# Substitutions in a minibinder against a methyltransferase

The target is a methyltransferase, or possibly one domain of it: MSVADHYFDELFRNDSDPWAFKQRWYERRKRALCLAVLPCERYSAVFEPGCANGELSAELATRCDSLVCCDTSWRAVELAQQRLTDFDHARVIQARLPQQWPEGRFDLIVFSELGYYLDLDDLHRWIDCALEALTPDGQLLACHWRPDIADCPLDAQRVHDVLAERLSMHRLISHHEQDFLLDLWSRDETSVAVKEFADDRRSDTGSQRRAATGSVP

The starting binder is: MDEKKLEIFGDKVSNAFLKYQALRFAYLNVDGEDKITLTLTSKKGTADYEIDLSDDNIDVEKIFKDFKDNQ

Every structure and outcome here reflects how a prediction model sees the interface, and none is a laboratory measurement.

## G10Q, F25S and N29K

Per the model, G10Q, F25S and N29K together probably enhance recognition of the target. In the binder's first strand, S25 packs against target Q81 and V92 as the phenylalanine did, and K29 reaches target W74. Q10, in the first helix, only grazes the target.

The pose also shifts. Binder S14 and N15 lose their hydrogen bonds, while binder A26 pairs with the backbone of target V92 and Q94. This strand pairing may explain the gain, though no single substitution can be credited. The variant becomes the running best.

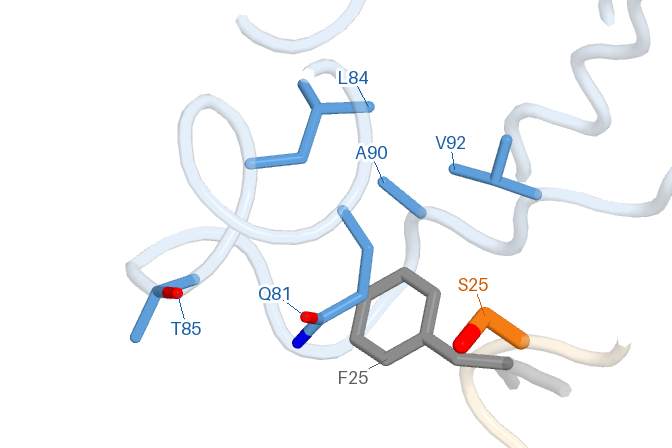
F25S near target Q81, L84, T85, A90 and V92, with the old side chain gray, the new one orange and target residues blue. Dashes in these pictures mark polar contacts in a single prediction; the text goes by what most predictions agree on, which may be fewer bonds.

## F17Y

The predicted effect of F17Y on binding is strongly unfavorable. Binder F17, in the first helix, packs against target R91 and I93 and makes a backbone hydrogen bond to R91. With tyrosine, the model cannot place the binder reliably. The only addition is a hydroxyl, so the site may lack room or a partner for a polar tip on the ring. F17 stays.

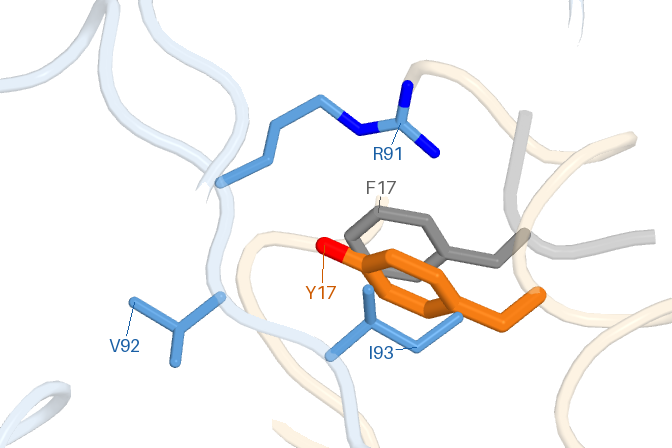
F17Y beside target R91, V92 and I93.

## N15Y and Y27I

If the binder undergoes N15Y and Y27I, its complex with the target is expected to form far less readily. Binder N15 has no lasting contact to lose, but Y27, on the first strand, lies against target W74, V77, E78 and Q94 and hydrogen-bonds to E78. The variant has no dependable pose. A short, branched isoleucine may cover this patch poorly, although the bulky Y15 could also interfere. Both are discarded.

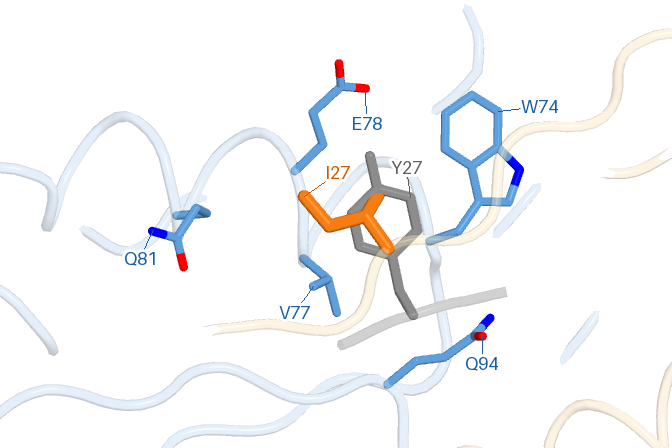
Y27I among target W74, V77, E78, Q81 and Q94.

## L18M and L23P

The L18M/L23P variant's predicted affinity for the target increases greatly. Binder L18, in the first helix, packs against target P102 and E103, whereas M18 keeps P102 and reaches V68, a nonpolar partner suited to its flexible side chain. In the following loop, P23 preserves the backbone hydrogen bond to target R91, and nearby binder Q21 gains a hydrogen bond to the same arginine.

Methionine may fit better, and proline may stiffen the loop in a useful shape, but their shares cannot be separated. This is the new running best.

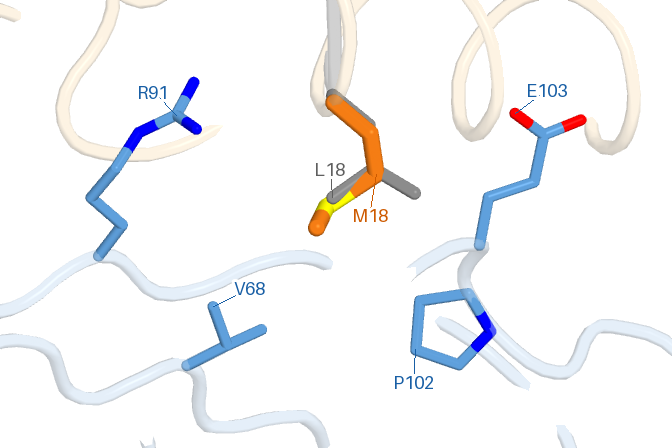
L18M near target V68, R91, P102 and E103.

## S25L and Y27T

Per the model, S25L with Y27T probably impairs recognition of the target severely. Binder S25 had rested against target Q81 and V92, and Y27 against the patch around W74, but the variant finds no convincing pose. Position 25 held phenylalanine in the starting pose, so leucine's size is not an obvious culprit. Replacing the ring at 27 with another small, branched residue may matter more. Neither is kept.

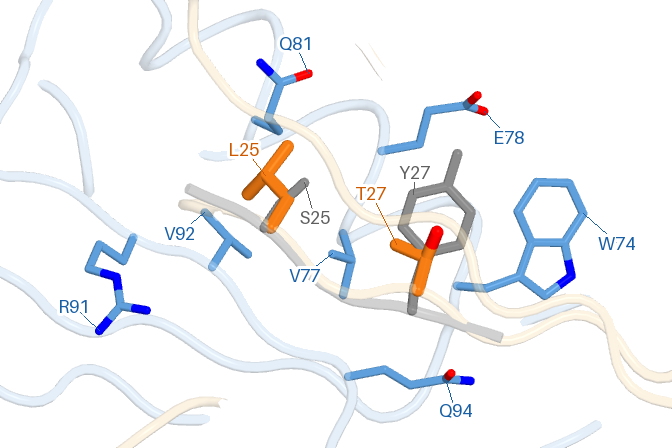
Y27T and S25L laid onto the earlier design's pose, with target W74, V77, E78, Q81, R91, V92 and Q94.

## N15T and Y27M

For N15T with Y27M, the computed effect on binding is unfavorable. Binder position 15 only brushes target E103 with either residue. M27 still packs against target W74, V77 and E78, but loses Q94 and the hydrogen bond to E78, while binder K43 gains contact with target D88. A flexible chain seems to be only a partial stand-in for a broad ring, though T15 may contribute. The running best is unchanged.

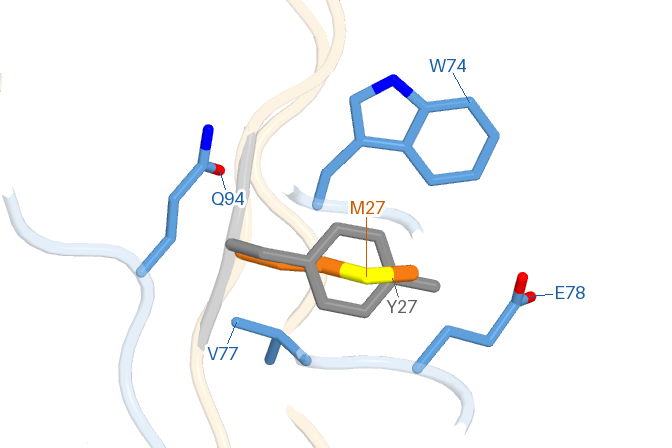
Y27M against target W74, V77, E78 and Q94.

## F17Y and Q21F

With F17Y and Q21F, the complex is predicted to form far less readily. No trustworthy pose emerges to replace the one in which binder F17 packs against target R91 and I93 and loop residue Q21 hydrogen-bonds to R91. Phenylalanine's side chain cannot make such a bond, but F17Y was already very damaging alone, so this says little about position 21. Both are dropped.

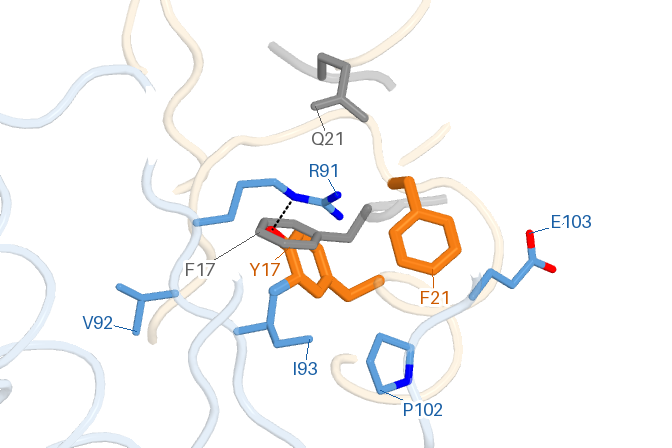
F17Y and Q21F near target R91, V92, I93, P102 and E103.

## E7D

The E7D variant's modelled affinity is essentially maintained. Binder E7, in the first helix, has no persistent contact, while D7 forms a salt bridge with target R96. Elsewhere, binder T41 loses its packing against target Q81. A salt bridge at the rim may yield little because water already solvates both charges. The running best retains E7.

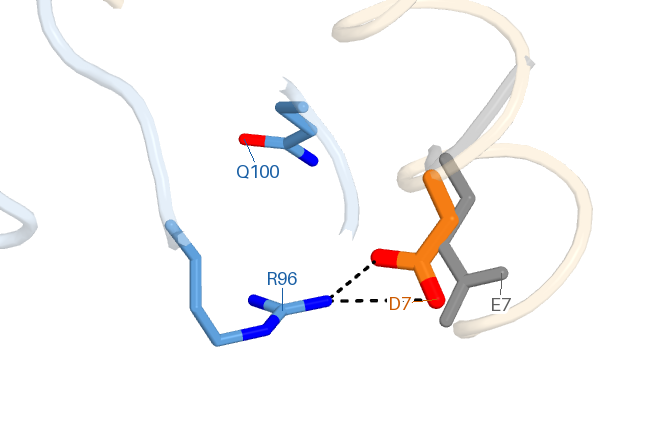
E7D near target R96 and Q100.

## D11N

Per the model, D11N probably improves recognition of the target. This residue of the binder's first helix loses its charge but keeps its size, and it only skims target Q99 and Q100 before and after. The contacts do not explain the gain. N11 joins the running best.

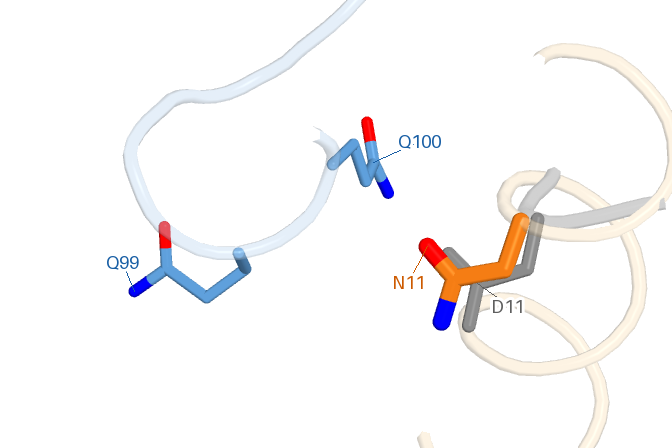
D11N beside target Q99 and Q100.

## N15S

On predicted binding, N15S has no clear effect. Binder N15 lightly touches target E103, and serine turns that touch into a hydrogen bond. The new bond may simply replace one made with water. N15 remains.

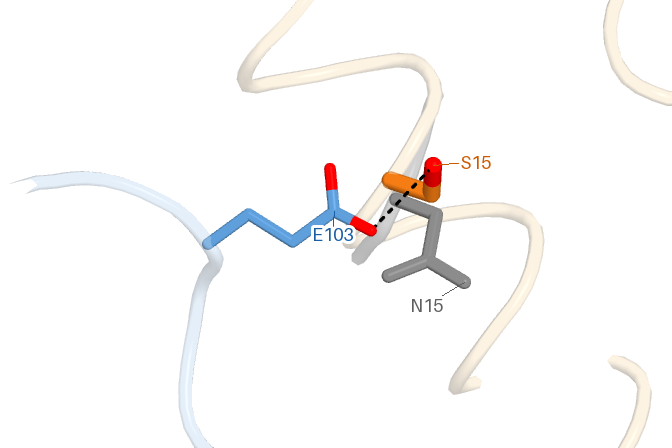
N15S beside target E103.

## Q10S and Y27F

If the binder takes on Q10S and Y27F, the complex is expected to form less readily. Binder Q10 by now packs against target Q100 and hydrogen-bonds to it, and the shorter serine hardly reaches it. F27 retains all the tyrosine's packing partners but has no hydroxyl to bond with target E78. Either loss could be responsible, and neither substitution is adopted.

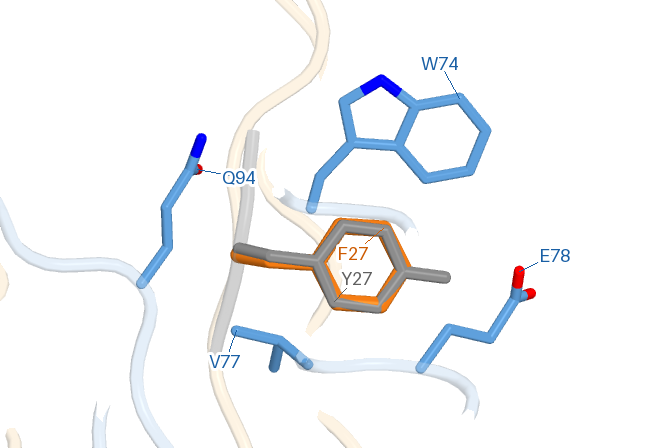
Y27F against target W74, V77, E78 and Q94.

## E7D and S14V

The E7D/S14V variant's computed affinity increases. Binder S14 sits loosely near target I93, Q100, W101 and P102, whereas V14 packs against P102, a nonpolar ring that suits valine's methyl groups. D7 this time hydrogen-bonds to target Q100, and binder N11 also settles against Q100.

E7D alone made little difference earlier, which points toward valine, but that was before D11N, and the substitutions may cooperate. Both enter the running best.

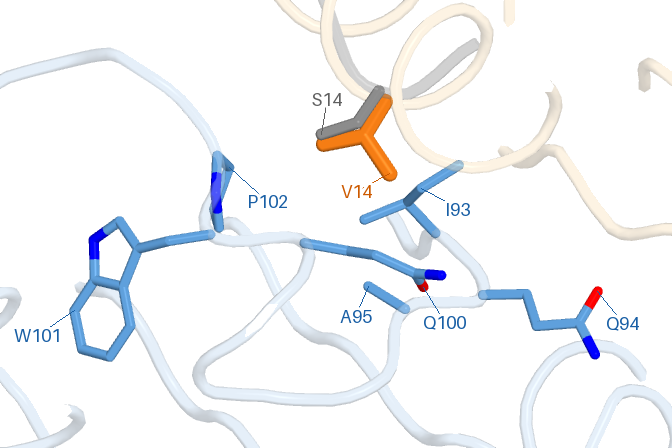
S14V among target I93, Q94, A95, Q100, W101 and P102.

## K29N

Per the model, K29N probably leaves recognition of the target intact. Restoring the original asparagine on the binder's first strand preserves packing against target W74 and adds a hydrogen bond to it. Lysine's charge therefore seems dispensable, and the extra bond brings no evident benefit. K29 stays.

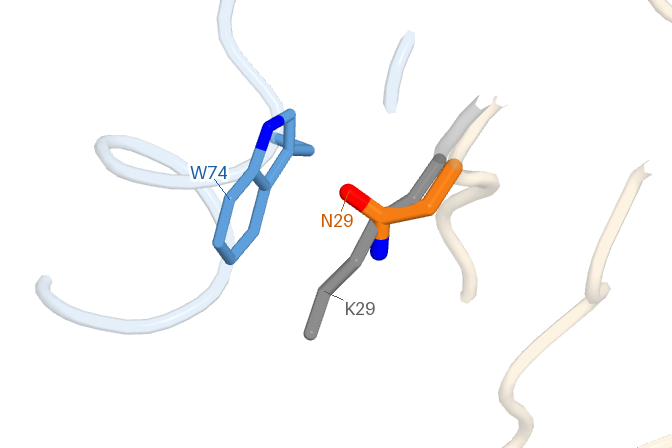
K29N beside target W74.

## F17I and R24Y

The predicted effect of F17I with R24Y is highly unfavorable. Binder R24, on the first strand, hydrogen-bonds to the backbone of target L84, T85 and F87, forms a salt bridge with D88 and pairs through its own backbone with V92. Y24 loses all of this and makes only glancing contact with R91 and V92.

I17 keeps its backbone bond to target R91, but packs only against I93, where phenylalanine also covered R91 and V92. Binder Q21 and P23 lose their bonds to R91 too. A few new contacts from binder V14, S25 and K43 apparently cannot compensate. The damage cannot be assigned to one substitution, and both are rejected.

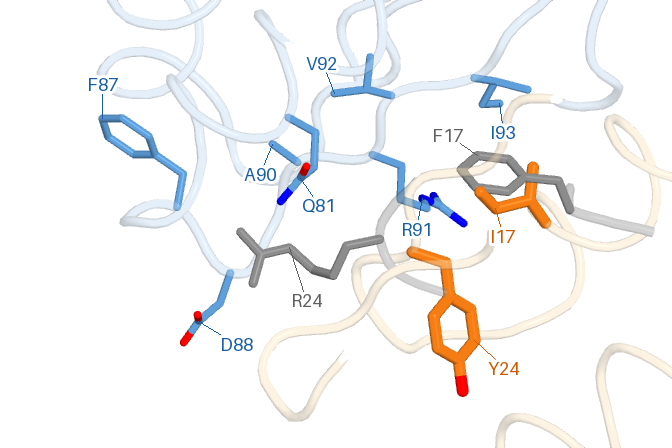
R24Y and F17I near target Q81, F87, D88, A90, R91, V92 and I93.

## R24I and Y27E

After R24I and Y27E, the complex is predicted to form less readily. Binder I24 keeps the backbone pairing with target V92 and packs against Q81, but lacks arginine's bonds to the target's L84–D88 stretch. E27 still touches target W74, V77 and E78, yet places a negative charge next to E78. Binder K29 forms a salt bridge with E78 and K43 touches target D88, seemingly too little to offset the lost bonds and likely repulsion. The running best stands.

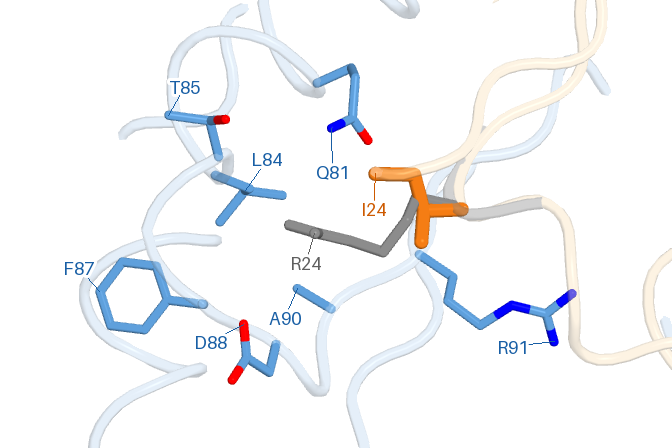
R24I near target Q81, L84, T85, F87, D88, A90 and R91.

## Q10K and N11D

The Q10K/N11D variant's expected affinity is about the same. Binder K10 still packs against target Q100, trading the hydrogen bond there for a salt bridge with target D5. D11 has only faint contact with target Q99 and Q100, where N11 packed against Q100. Since D11N helped earlier, lysine may be offsetting its reversal. Neither is carried forward.

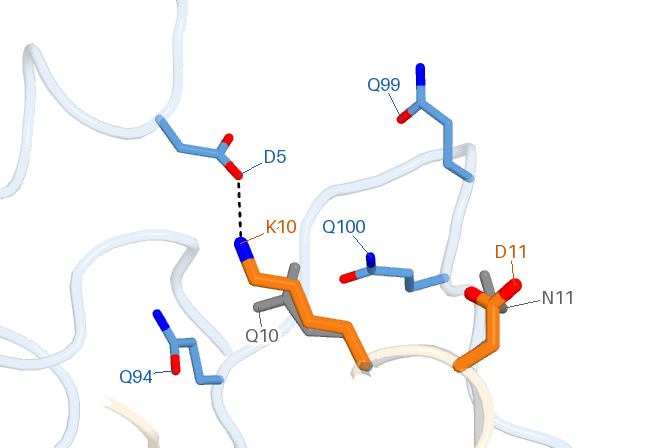
Q10K and N11D near target D5, Q94, Q99 and Q100.

## Y27W

Per the model, Y27W probably preserves recognition of the target. Binder W27 covers target W74, V77, E78 and Q94 as tyrosine does, without the hydrogen bond to E78. That bond thus appears optional, at least when a larger ring fills the site, and broad aromatic coverage may matter more. Y27 is retained.

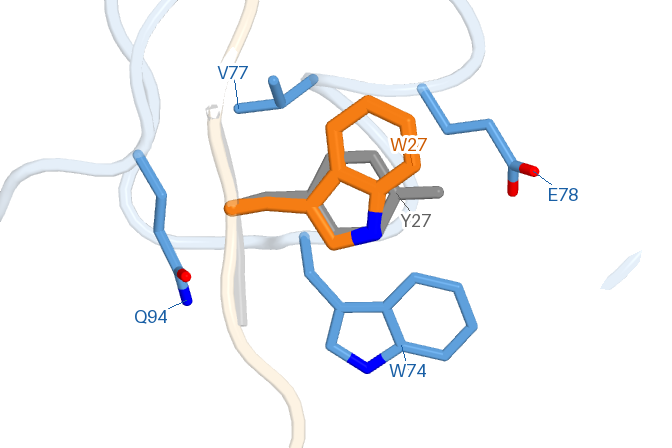
Y27W against target W74, V77, E78 and Q94.

## N15G and R24K

Together, N15G and R24K have no appreciable effect on predicted binding. Binder G15 gives up a marginal contact with target E103. K24 hydrogen-bonds to the backbone of target L84, F87 and A90 and keeps the pairing with V92, but lacks the salt bridge with D88. This suggests that a long, positively charged donor reaching the backbone carbonyls matters more than that salt bridge. The running best does not change.

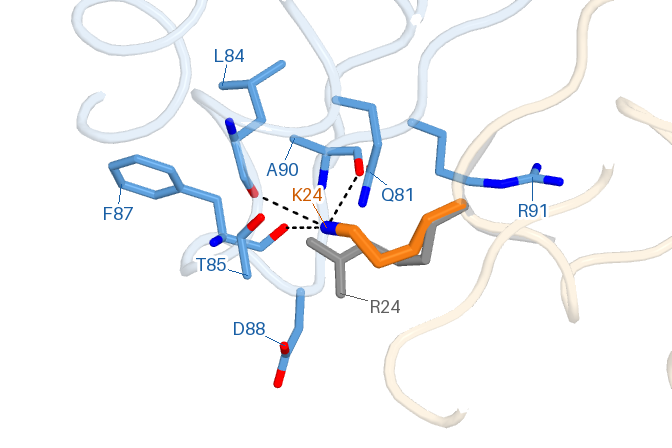
R24K near target Q81, L84, T85, F87, D88, A90 and R91.

## The overall best design

The best design carries E7D, G10Q, D11N, S14V, L18M, L23P, F25S and N29K. It is predicted to bind far better than the starting design, and its interface is modelled with confidence.

Its sequence is: MDEKKLDIFQNKVVNAFMKYQAPRSAYLKVDGEDKITLTLTSKKGTADYEIDLSDDNIDVEKIFKDFKDNQ

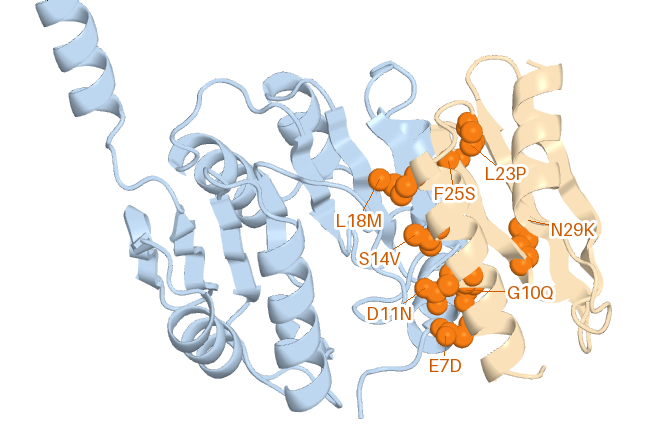
The whole final complex, with the target pale blue, the binder pale orange and side chains that differ from the start shown as orange spheres.

## What this target wants from a binder

The predictions favor a binder strand that pairs with the backbone of target V92 and Q94 through positions 24 and 26. On that strand, they favor arginine or lysine at 24, bonding to the target backbone around L84–F87, and tyrosine or tryptophan at 27, covering target W74, V77, E78 and Q94.

On the binder's helix, they favor phenylalanine at 17 against target R91, V92 and I93, with nonpolar V14 and M18 against P102. Polar residues at binder 7, 10 and 11 meet target Q100, while the loop containing Q21 and P23 hydrogen-bonds to target R91. Positions 15 and 29 appear more forgiving, and an added hydrogen bond at either brings no predicted gain.

The clearest thing to avoid is tyrosine at binder 17. The predictions also argue against isoleucine or tyrosine at 24 and against small, aliphatic or acidic residues at 27, although each of those was tried only alongside another substitution.